The target is the small subunit of bacterial exodeoxyribonuclease 7.

Target sequence: MKKEAPDFESALKKLEAIVQKLENPEVPLQEGFALYEEGMKLTGQMKKELNDIEKKVKILQKGAKGDLQEADFEPSEND

Starting minibinder sequence: SEIDKLKKFAKKHSKGIKKFDKKVKEYRSSKSISSKEKKEMAKEIKKMAKNIFKGALEPLKDLYKFFKKKFKEKKKKKKKS

The two are predicted to dock like this:
């Protein structure tokens, strides 16, 4: 369907819907697990997009980007 | 600063995920607890999942708007140096 989801906003709306569903205590636990998995995928996608945007903004501000010295706080970033 | 906010969010989010995973393991390996107690654990698990994502909504939204605006401004005014 949407491979390159350009829609951070769409992902955010889906995450909001997940939260609304999880606020219902009647949700079966099986569905709770499925919602959790979907939410993890959505938040992962959104975090990646934010990280990409942040890097682009930092590059434009700093000018030189041979060394990525300030990006070591993220656990998944170690070129 | 926005970077500190992201760092704080990431740490809290990761901690919540670890707690969730631990609780799910506890739920799945529980052998001699009552049906009522199992129901209570299931409720807690769902609440943990909700809290993880509810806590993520505002930081993600704010950071996206902030960086998107900053990037758009820099692209529009940009002079390649």
């Amino acid at each position: 369907m949407k491979k390159e989801a350009p829609d951070f906003e769409s992902a955010l709306k889906k995450l909001e819907a997940i939260v609304q569903k999880l606020e219902n205590p009647e949700v079966p636990l099986q569905e709770g697990f499925a919602l959790y998995e979907e939410g993890m995928k959505l938040t992962g996608q959104m975090k990646k997009e934010l990280n990409d945007i942040e890097k682009k903004v930092k590059i434009l501000q700093k000018g030189a980007k041979g060394d990525l010295q300030e990006a070591d706080f993220e656990p998944s970033e170690n070129d | 600063s926005e970077i500190d906010k992201l760092k704080k969010f990431a740490k809290k989010h990761s901690k919540g995920i670890k707690k969730f995973d631990k609780k799910v393991k506890e739920y799945r390996s529980s052998k001699s607890i009552s049906s009522k107690e199992k129901k209570e654990m299931a409720k807690e698990i769902k609440k943990m999942a909700k809290n993880i994502f509810k806590g993520a909504l505002e930081p993600l939204k704010d950071l996206y708007k902030f960086f998107k605006k900053k990037f758009k401004e820099k692209k529009k005014k940009k002079k390649k140096s």

All structures and changes in binding described here are computed predictions, not measurements.

The first design changes the starting binder, the initial baseline, from I to R at position 3, A to G at position 49 and F to H at position 53. I3, in binder helix 1, rests against target E54. In helix 2, A49 meets target L22 and Y36, and F53 sits among target L15, I18, Y36, G39, M40 and T43. Computed binding goes down sharply, and no reliable complex emerges. Histidine may be too polar for this largely hydrophobic pocket, and glycine may loosen the helix.

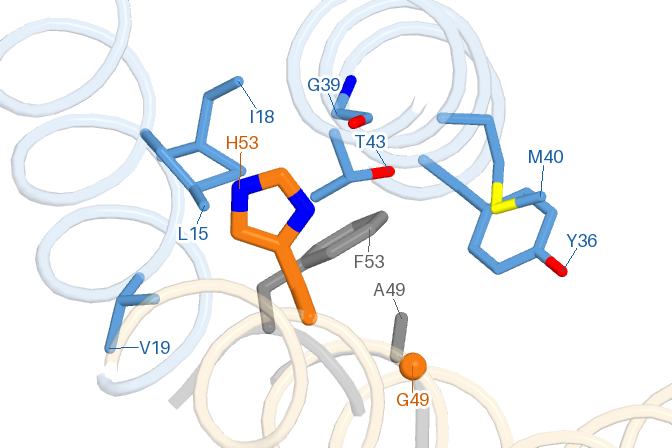
F to H at position 53 and A to G at position 49, overlaid on the baseline pose, with old side chains gray, new ones orange and target residues, including L15, Y36 and M40, blue. Dashes in these pictures mark polar contacts in a single prediction; the text goes by what most predictions agree on, which may be fewer bonds.

The next design has three helix 2 mutations: I to M at position 52, L to R at position 60 and F to I at position 67. Binder I52 grazes target Y36, L60 lies against target M46, and F67 covers target I53 and E54. It is predicted to bind far worse, with no trustworthy placement on the target. Burying a charge beside target M46 is one plausible cost.

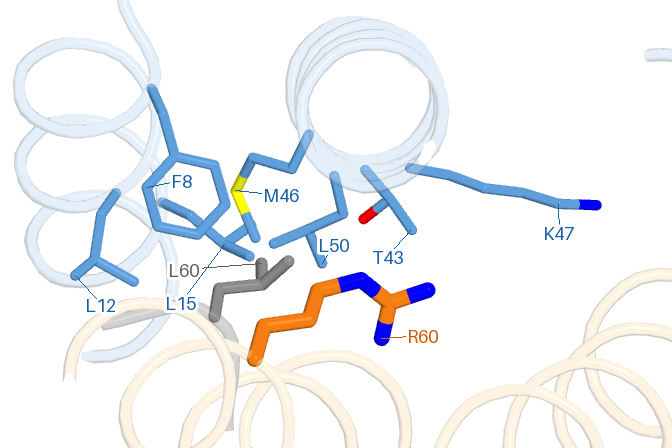
L to R at position 60, near target F8, M46 and L50.

Also in helix 2, L to K at position 57 is combined with L to W at position 63 and Y to L at position 64. Binder L57 contacts target L15, E16 and V19, L63 meets target L50, and Y64 touches target F8, L50 and I53. The combination is expected to hurt greatly, and the binding mode becomes uncertain. Reshaping two neighbors at once may spoil the fit around target L50.

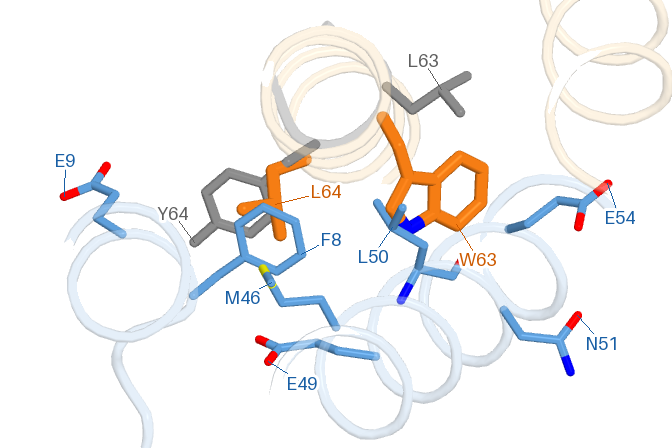
Y to L at position 64 and L to W at position 63, overlaid on the baseline pose near target F8, M46 and L50.

In helix 1, the mutations I to L at position 3 and F to L at position 20 replace side chains that touch target E54 and target F33 and Y36, respectively. They are predicted to weaken binding severely, leaving no dependable pose. Both preserve hydrophobicity, so shape may matter: leucine lacks a flat ring to set against the target's aromatics.

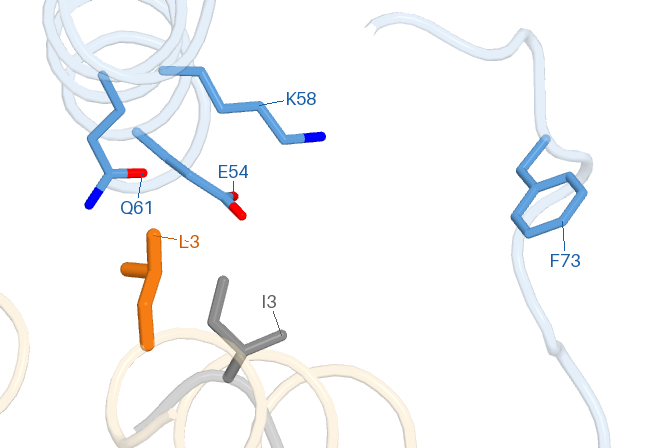
I to L at position 3, near target E54, K58 and Q61.

Another design carries H to N at position 13, F to K at position 20 and F to Y at position 67. Binder H13, in helix 1, brushes target T43 and K47, F20 meets target F33 and Y36, and F67 covers target I53 and E54. Computed binding falls steeply. N13 and K20 make no consistent contact, while Y67 adds target V57. Binder R28 gains a salt bridge to target E37 and K38 reaches target L29, but Y27 and K46 lose L29. Removing the ring at position 20 may shift this end of the binder.

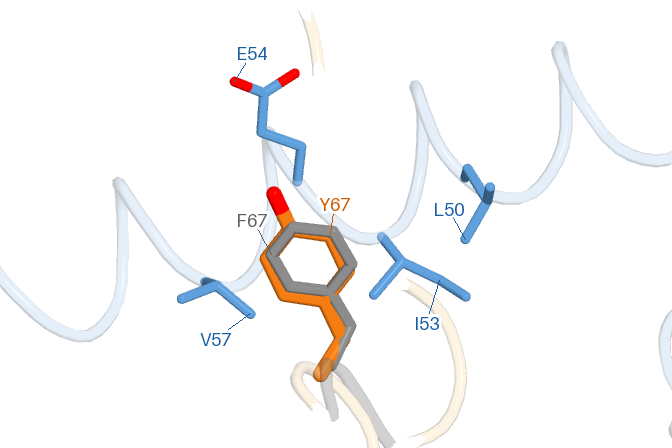
F to Y at position 67, near target I53, E54 and V57.

Helix 2 next receives A to L at position 49, K to Q at position 54 and K to G at position 70. Binder A49 touches target L22 and Y36, K54 lies on target V19 and pairs with E23, and K70 contacts target V57. The design is predicted to bind worse. L49 additionally reaches target G32, but Q54 keeps only V19 and G70 has no lasting contact. The lost salt bridge and a helix-destabilizing glycine may outweigh the extra packing.

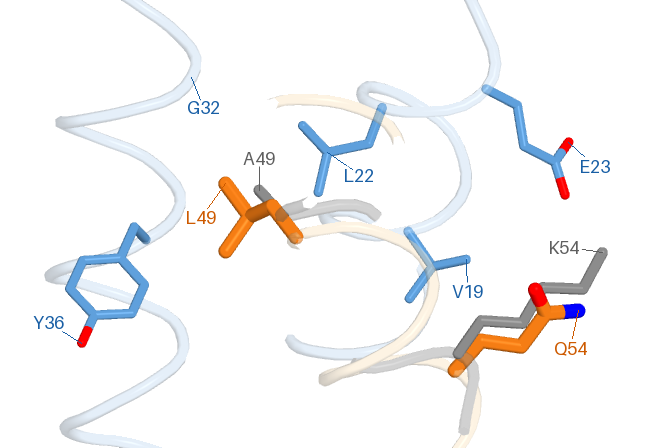
A to L at position 49 and K to Q at position 54, near target V19, L22, E23 and Y36.

F to Y at position 20 is then paired with K to E at position 74. Binder F20 meets target F33 and Y36, and K74, late in helix 2, lies against target L60 and Q61. The pair is predicted to strengthen binding, and this design becomes the baseline. Y20 retains Y36 but not F33, E74 keeps the same partners, and binder F53 loses target I18. The contacts do not explain the gain, although glutamate might ease repulsion among the binder's many nearby lysines.

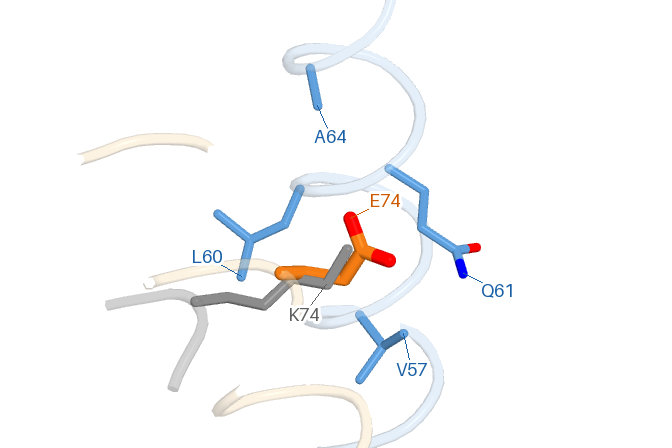
K to E at position 74, near target V57, L60 and Q61.

On this baseline, helix 2 is mutated from K to E at position 50, Y to L at position 64 and F to W at position 71. Binder K50 packs against target L22 and forms a salt bridge with E23. Y64 touches target F8, L50 and I53, and F71 meets target K56, V57 and L60. Computed binding drops heavily, and the complex cannot be modelled with confidence. Glutamate facing target E23 would plausibly turn attraction into repulsion.

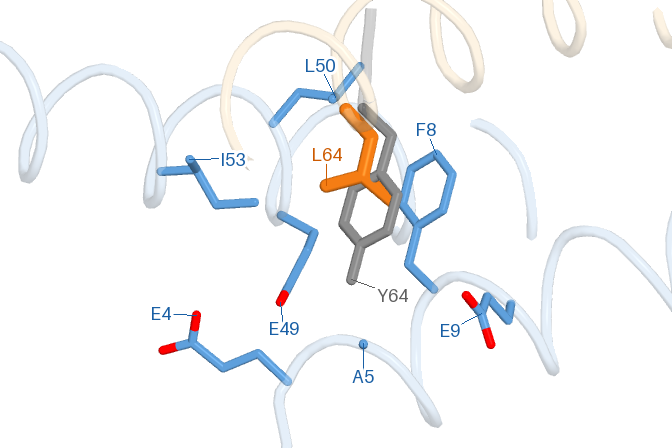
Y to L at position 64, overlaid on the baseline pose near target F8, L50 and I53.

A further design combines F to L at position 53, L to K at position 57 and E back to K at position 74. Binder F53 fills the pocket around target L15, Y36, M40 and T43, L57 touches target L15 and E16, and E74 meets target L60 and Q61. These mutations are expected to hurt. L53 loses T43 and K74 loses Q61, while K57 keeps its partners and adds target L12. Leucine may underfill the pocket, though the reversion could also contribute.

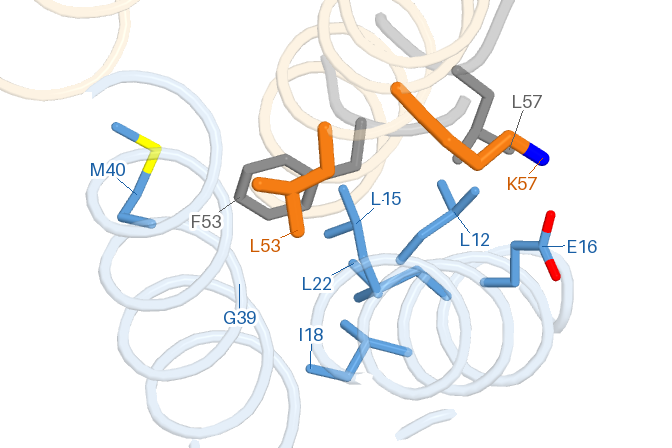
F to L at position 53 and L to K at position 57, near target L12, L15, E16 and M40.

A to L at position 42 and L to Y at position 60 enlarge two helix 2 residues, which contact target L29 and M46, respectively. The design is predicted to bind much worse. Y60 spreads across target F8, T43, M46 and L50. L42 still touches target L29, but binder I45 and K46 no longer do, suggesting that the larger side chain pushes L29 away from them.

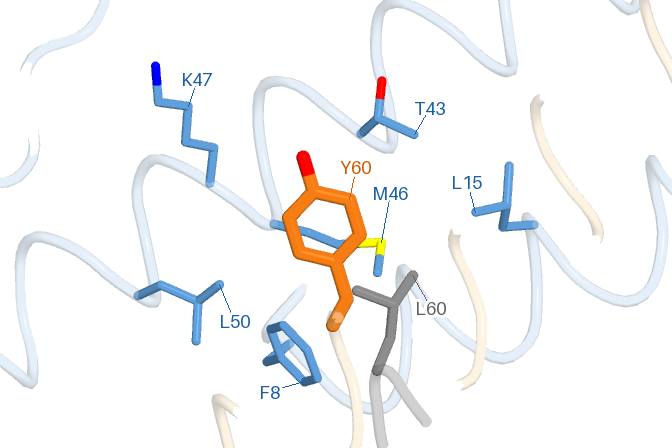
L to Y at position 60, near target F8, T43, M46 and L50.

The following design has R to Q at position 28, F to H at position 53 and K to A at position 78. Binder R28 in helix 1 and K78 in helix 2 only skim target F33 and L60, respectively, whereas F53 occupies its pocket by target L15 and M40. Computed binding goes far down, with no credible pose. Since the other two positions are peripheral, the polar histidine is the likeliest cause.

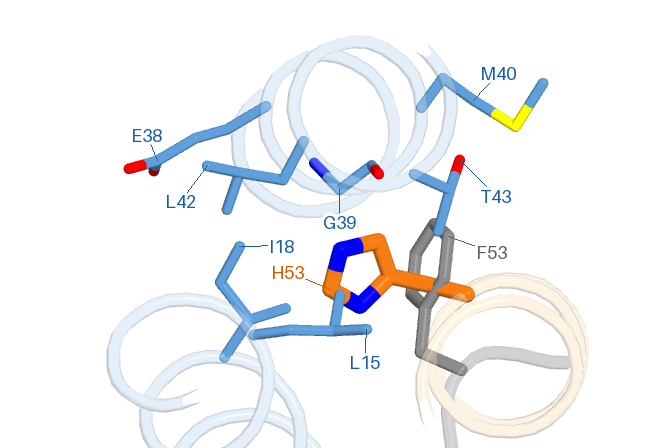
F to H at position 53, overlaid on the baseline pose near target L15, M40 and T43.

Y to V at position 20 comes with K to M at position 78. Binder Y20 rests on target Y36, and K78 just reaches target L60. A large weakening of binding is predicted. V20 still touches Y36 and M78 settles against L60, but binder I45 and K46 lose target L29. A small, branched valine may not support the arrangement that a ring does.

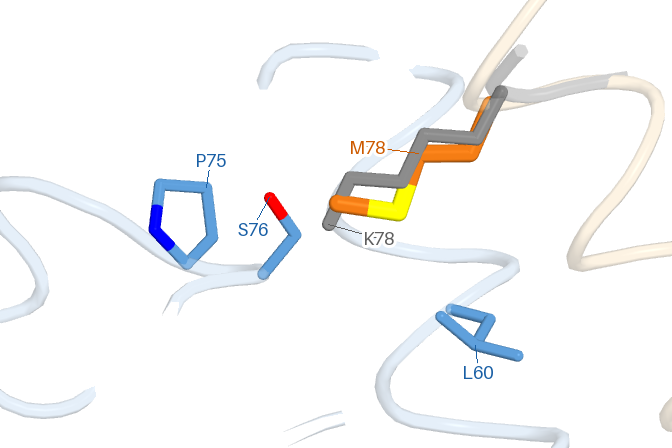
K to M at position 78, near target L60, P75 and S76.

Two binder tyrosines are replaced next, by Y to L at position 20 and Y to F at position 64. The first contacts target Y36, the second target F8, L50 and I53. This is expected to hurt substantially, and the binder's placement is unresolved. Leucine at position 20 again accompanies an uncertain pose, though the missing hydroxyl at position 64 may also matter.

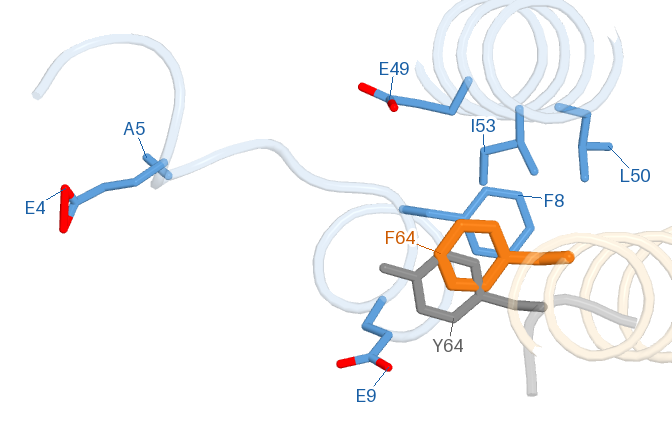
Y to F at position 64, near target F8, E9, L50 and I53.

Three helix 2 mutations introduce hydroxyl groups: I to T at position 52, F to Y at position 53 and K to S at position 70. Binder I52 lightly touches target Y36, F53 sits in its pocket, and K70 lies on target V57. The design is predicted to bind far worse. T52 loses steady contact and S70 keeps V57. Y53 retains its packing and hydrogen-bonds to the backbone of target Y36 and M40, but those bonds may not repay the cost of burying a hydroxyl.

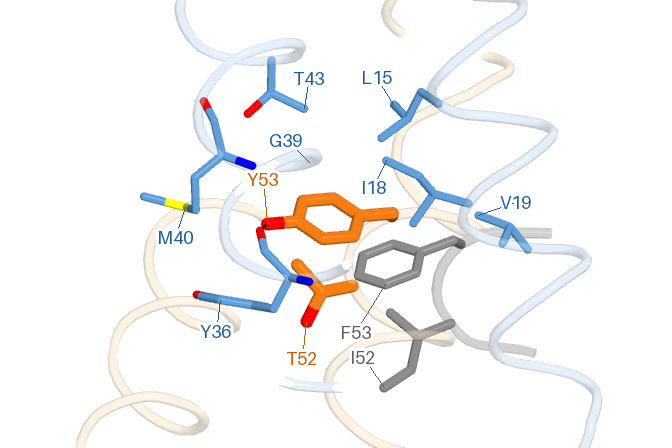
F to Y at position 53 and I to T at position 52, near target L15, Y36, M40 and T43.

I to Y at position 17, in helix 1, is combined with K to E at position 50. Binder I17 contacts target M40, and K50 touches target L22 and pairs with E23. Computed binding declines sharply, and no convincing complex is found. Charge repulsion at target E23 and crowding at M40 are both possible.

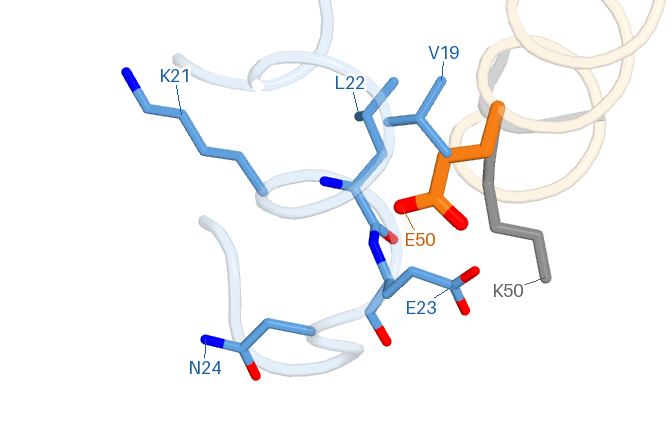
K to E at position 50, overlaid on the baseline pose near target L22 and E23.

Another design makes the mutations Y to L at position 20 and Y to L at position 64, removing the rings that meet target Y36 and target F8, L50 and I53, respectively. It is predicted to weaken binding greatly, and its pose is unreliable. Each mutation has appeared in other designs with this problem, so either could be responsible.

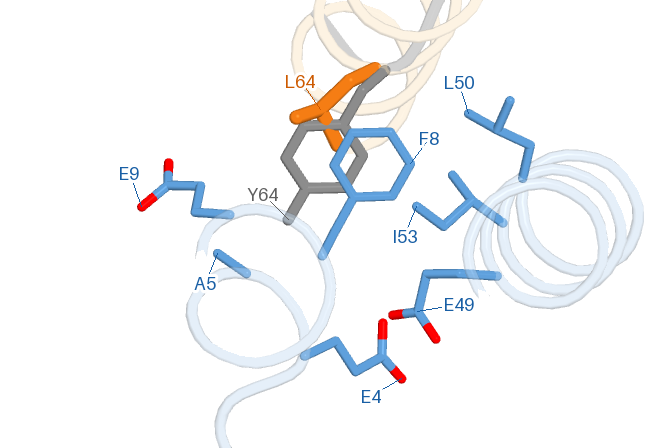
Y to L at position 64, overlaid on the baseline pose near target F8, E9 and I53.

D to S at position 21 is paired with L to Y at position 60. Binder D21, in helix 1, grazes target Y36, and L60 contacts target M46. Computed binding is essentially unchanged, and the baseline stays. S21 makes no persistent contact, while Y60 reaches target T43, M46, K47 and L50. Tyrosine thus seems tolerated here, which points to leucine at position 42 as the cause of the earlier loss with Y60.

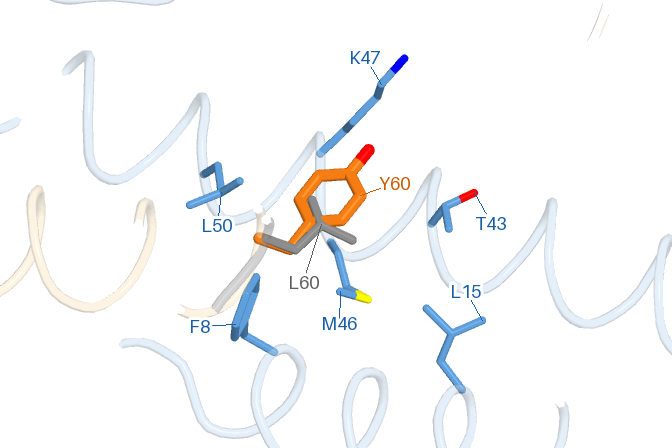
L to Y at position 60, near target T43, M46, K47 and L50.

The next design carries Y back to F at position 20, L to M at position 63 and K to T at position 70. These binder residues touch target Y36, L50 and V57, respectively. It is predicted to bind worse. F20 regains target F33, binder F53 regains target I18, and M63 and T70 keep their partners. The contacts offer no explanation, though threonine is a poor helix former.

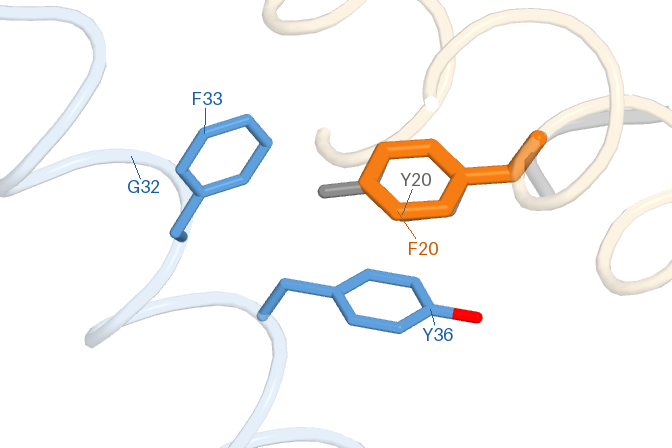
Y to F at position 20, near target G32, F33 and Y36.

I to A at position 17 is then combined with Y to K at position 64 and K to L at position 75. Binder I17 contacts target M40, Y64 touches target F8, L50 and I53, and K75, late in helix 2, skims target L60. Computed binding goes up, and the design becomes the baseline. A17 keeps M40, K64 keeps F8 and L50 while exchanging I53 for target F73, and L75 packs against target L60, Q69 and E70. Engaging this later stretch of the target may explain the gain, but no mutation is isolated.

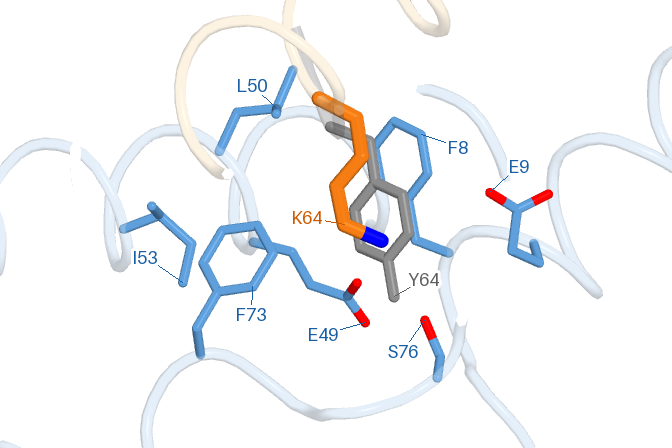
Y to K at position 64, near target F8, L50, I53 and F73.

This last design is the best overall and is predicted, with a confident interface, to bind far better than the start. It carries A17, Y20, K64, E74 and L75.

Final sequence: SEIDKLKKFAKKHSKGAKKYDKKVKEYRSSKSISSKEKKEMAKEIKKMAKNIFKGALEPLKDLKKFFKKKFKEELKKKKKS

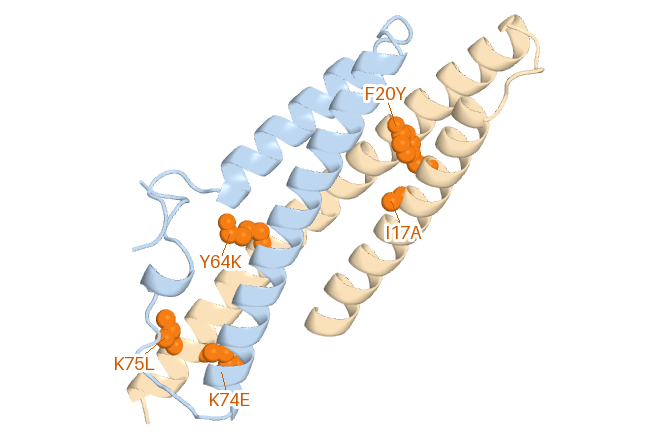
The final complex, with the target pale blue, the binder pale orange and side chains that differ from the start as orange spheres.

The predictions favor a long, mostly hydrophobic binder face, with the caveat that mutations were always tested in groups. It centers on phenylalanine at position 53, among target L15, Y36, M40 and T43, and an aromatic ring, probably best tyrosine, at position 20 against target Y36. Small side chains suit positions 17 and 42, beside target M40 and L29, and lysines at positions 50 and 54 complement target E23. Position 60 accepts leucine or tyrosine against target M46. Farther along, the favored set is lysine at position 64, phenylalanines at 67 and 71, glutamate at 74 and leucine at 75, covering target L50, I53, V57, L60 and F73.

The predictions disfavor polar or smaller residues at position 53, nonaromatic ones at 20, extra bulk at 42, glutamate at 50, arginine at 60 and leucine at 64. Added contacts alone do not ensure better computed binding, particularly when binder I45 and K46 lose their hold on target L29.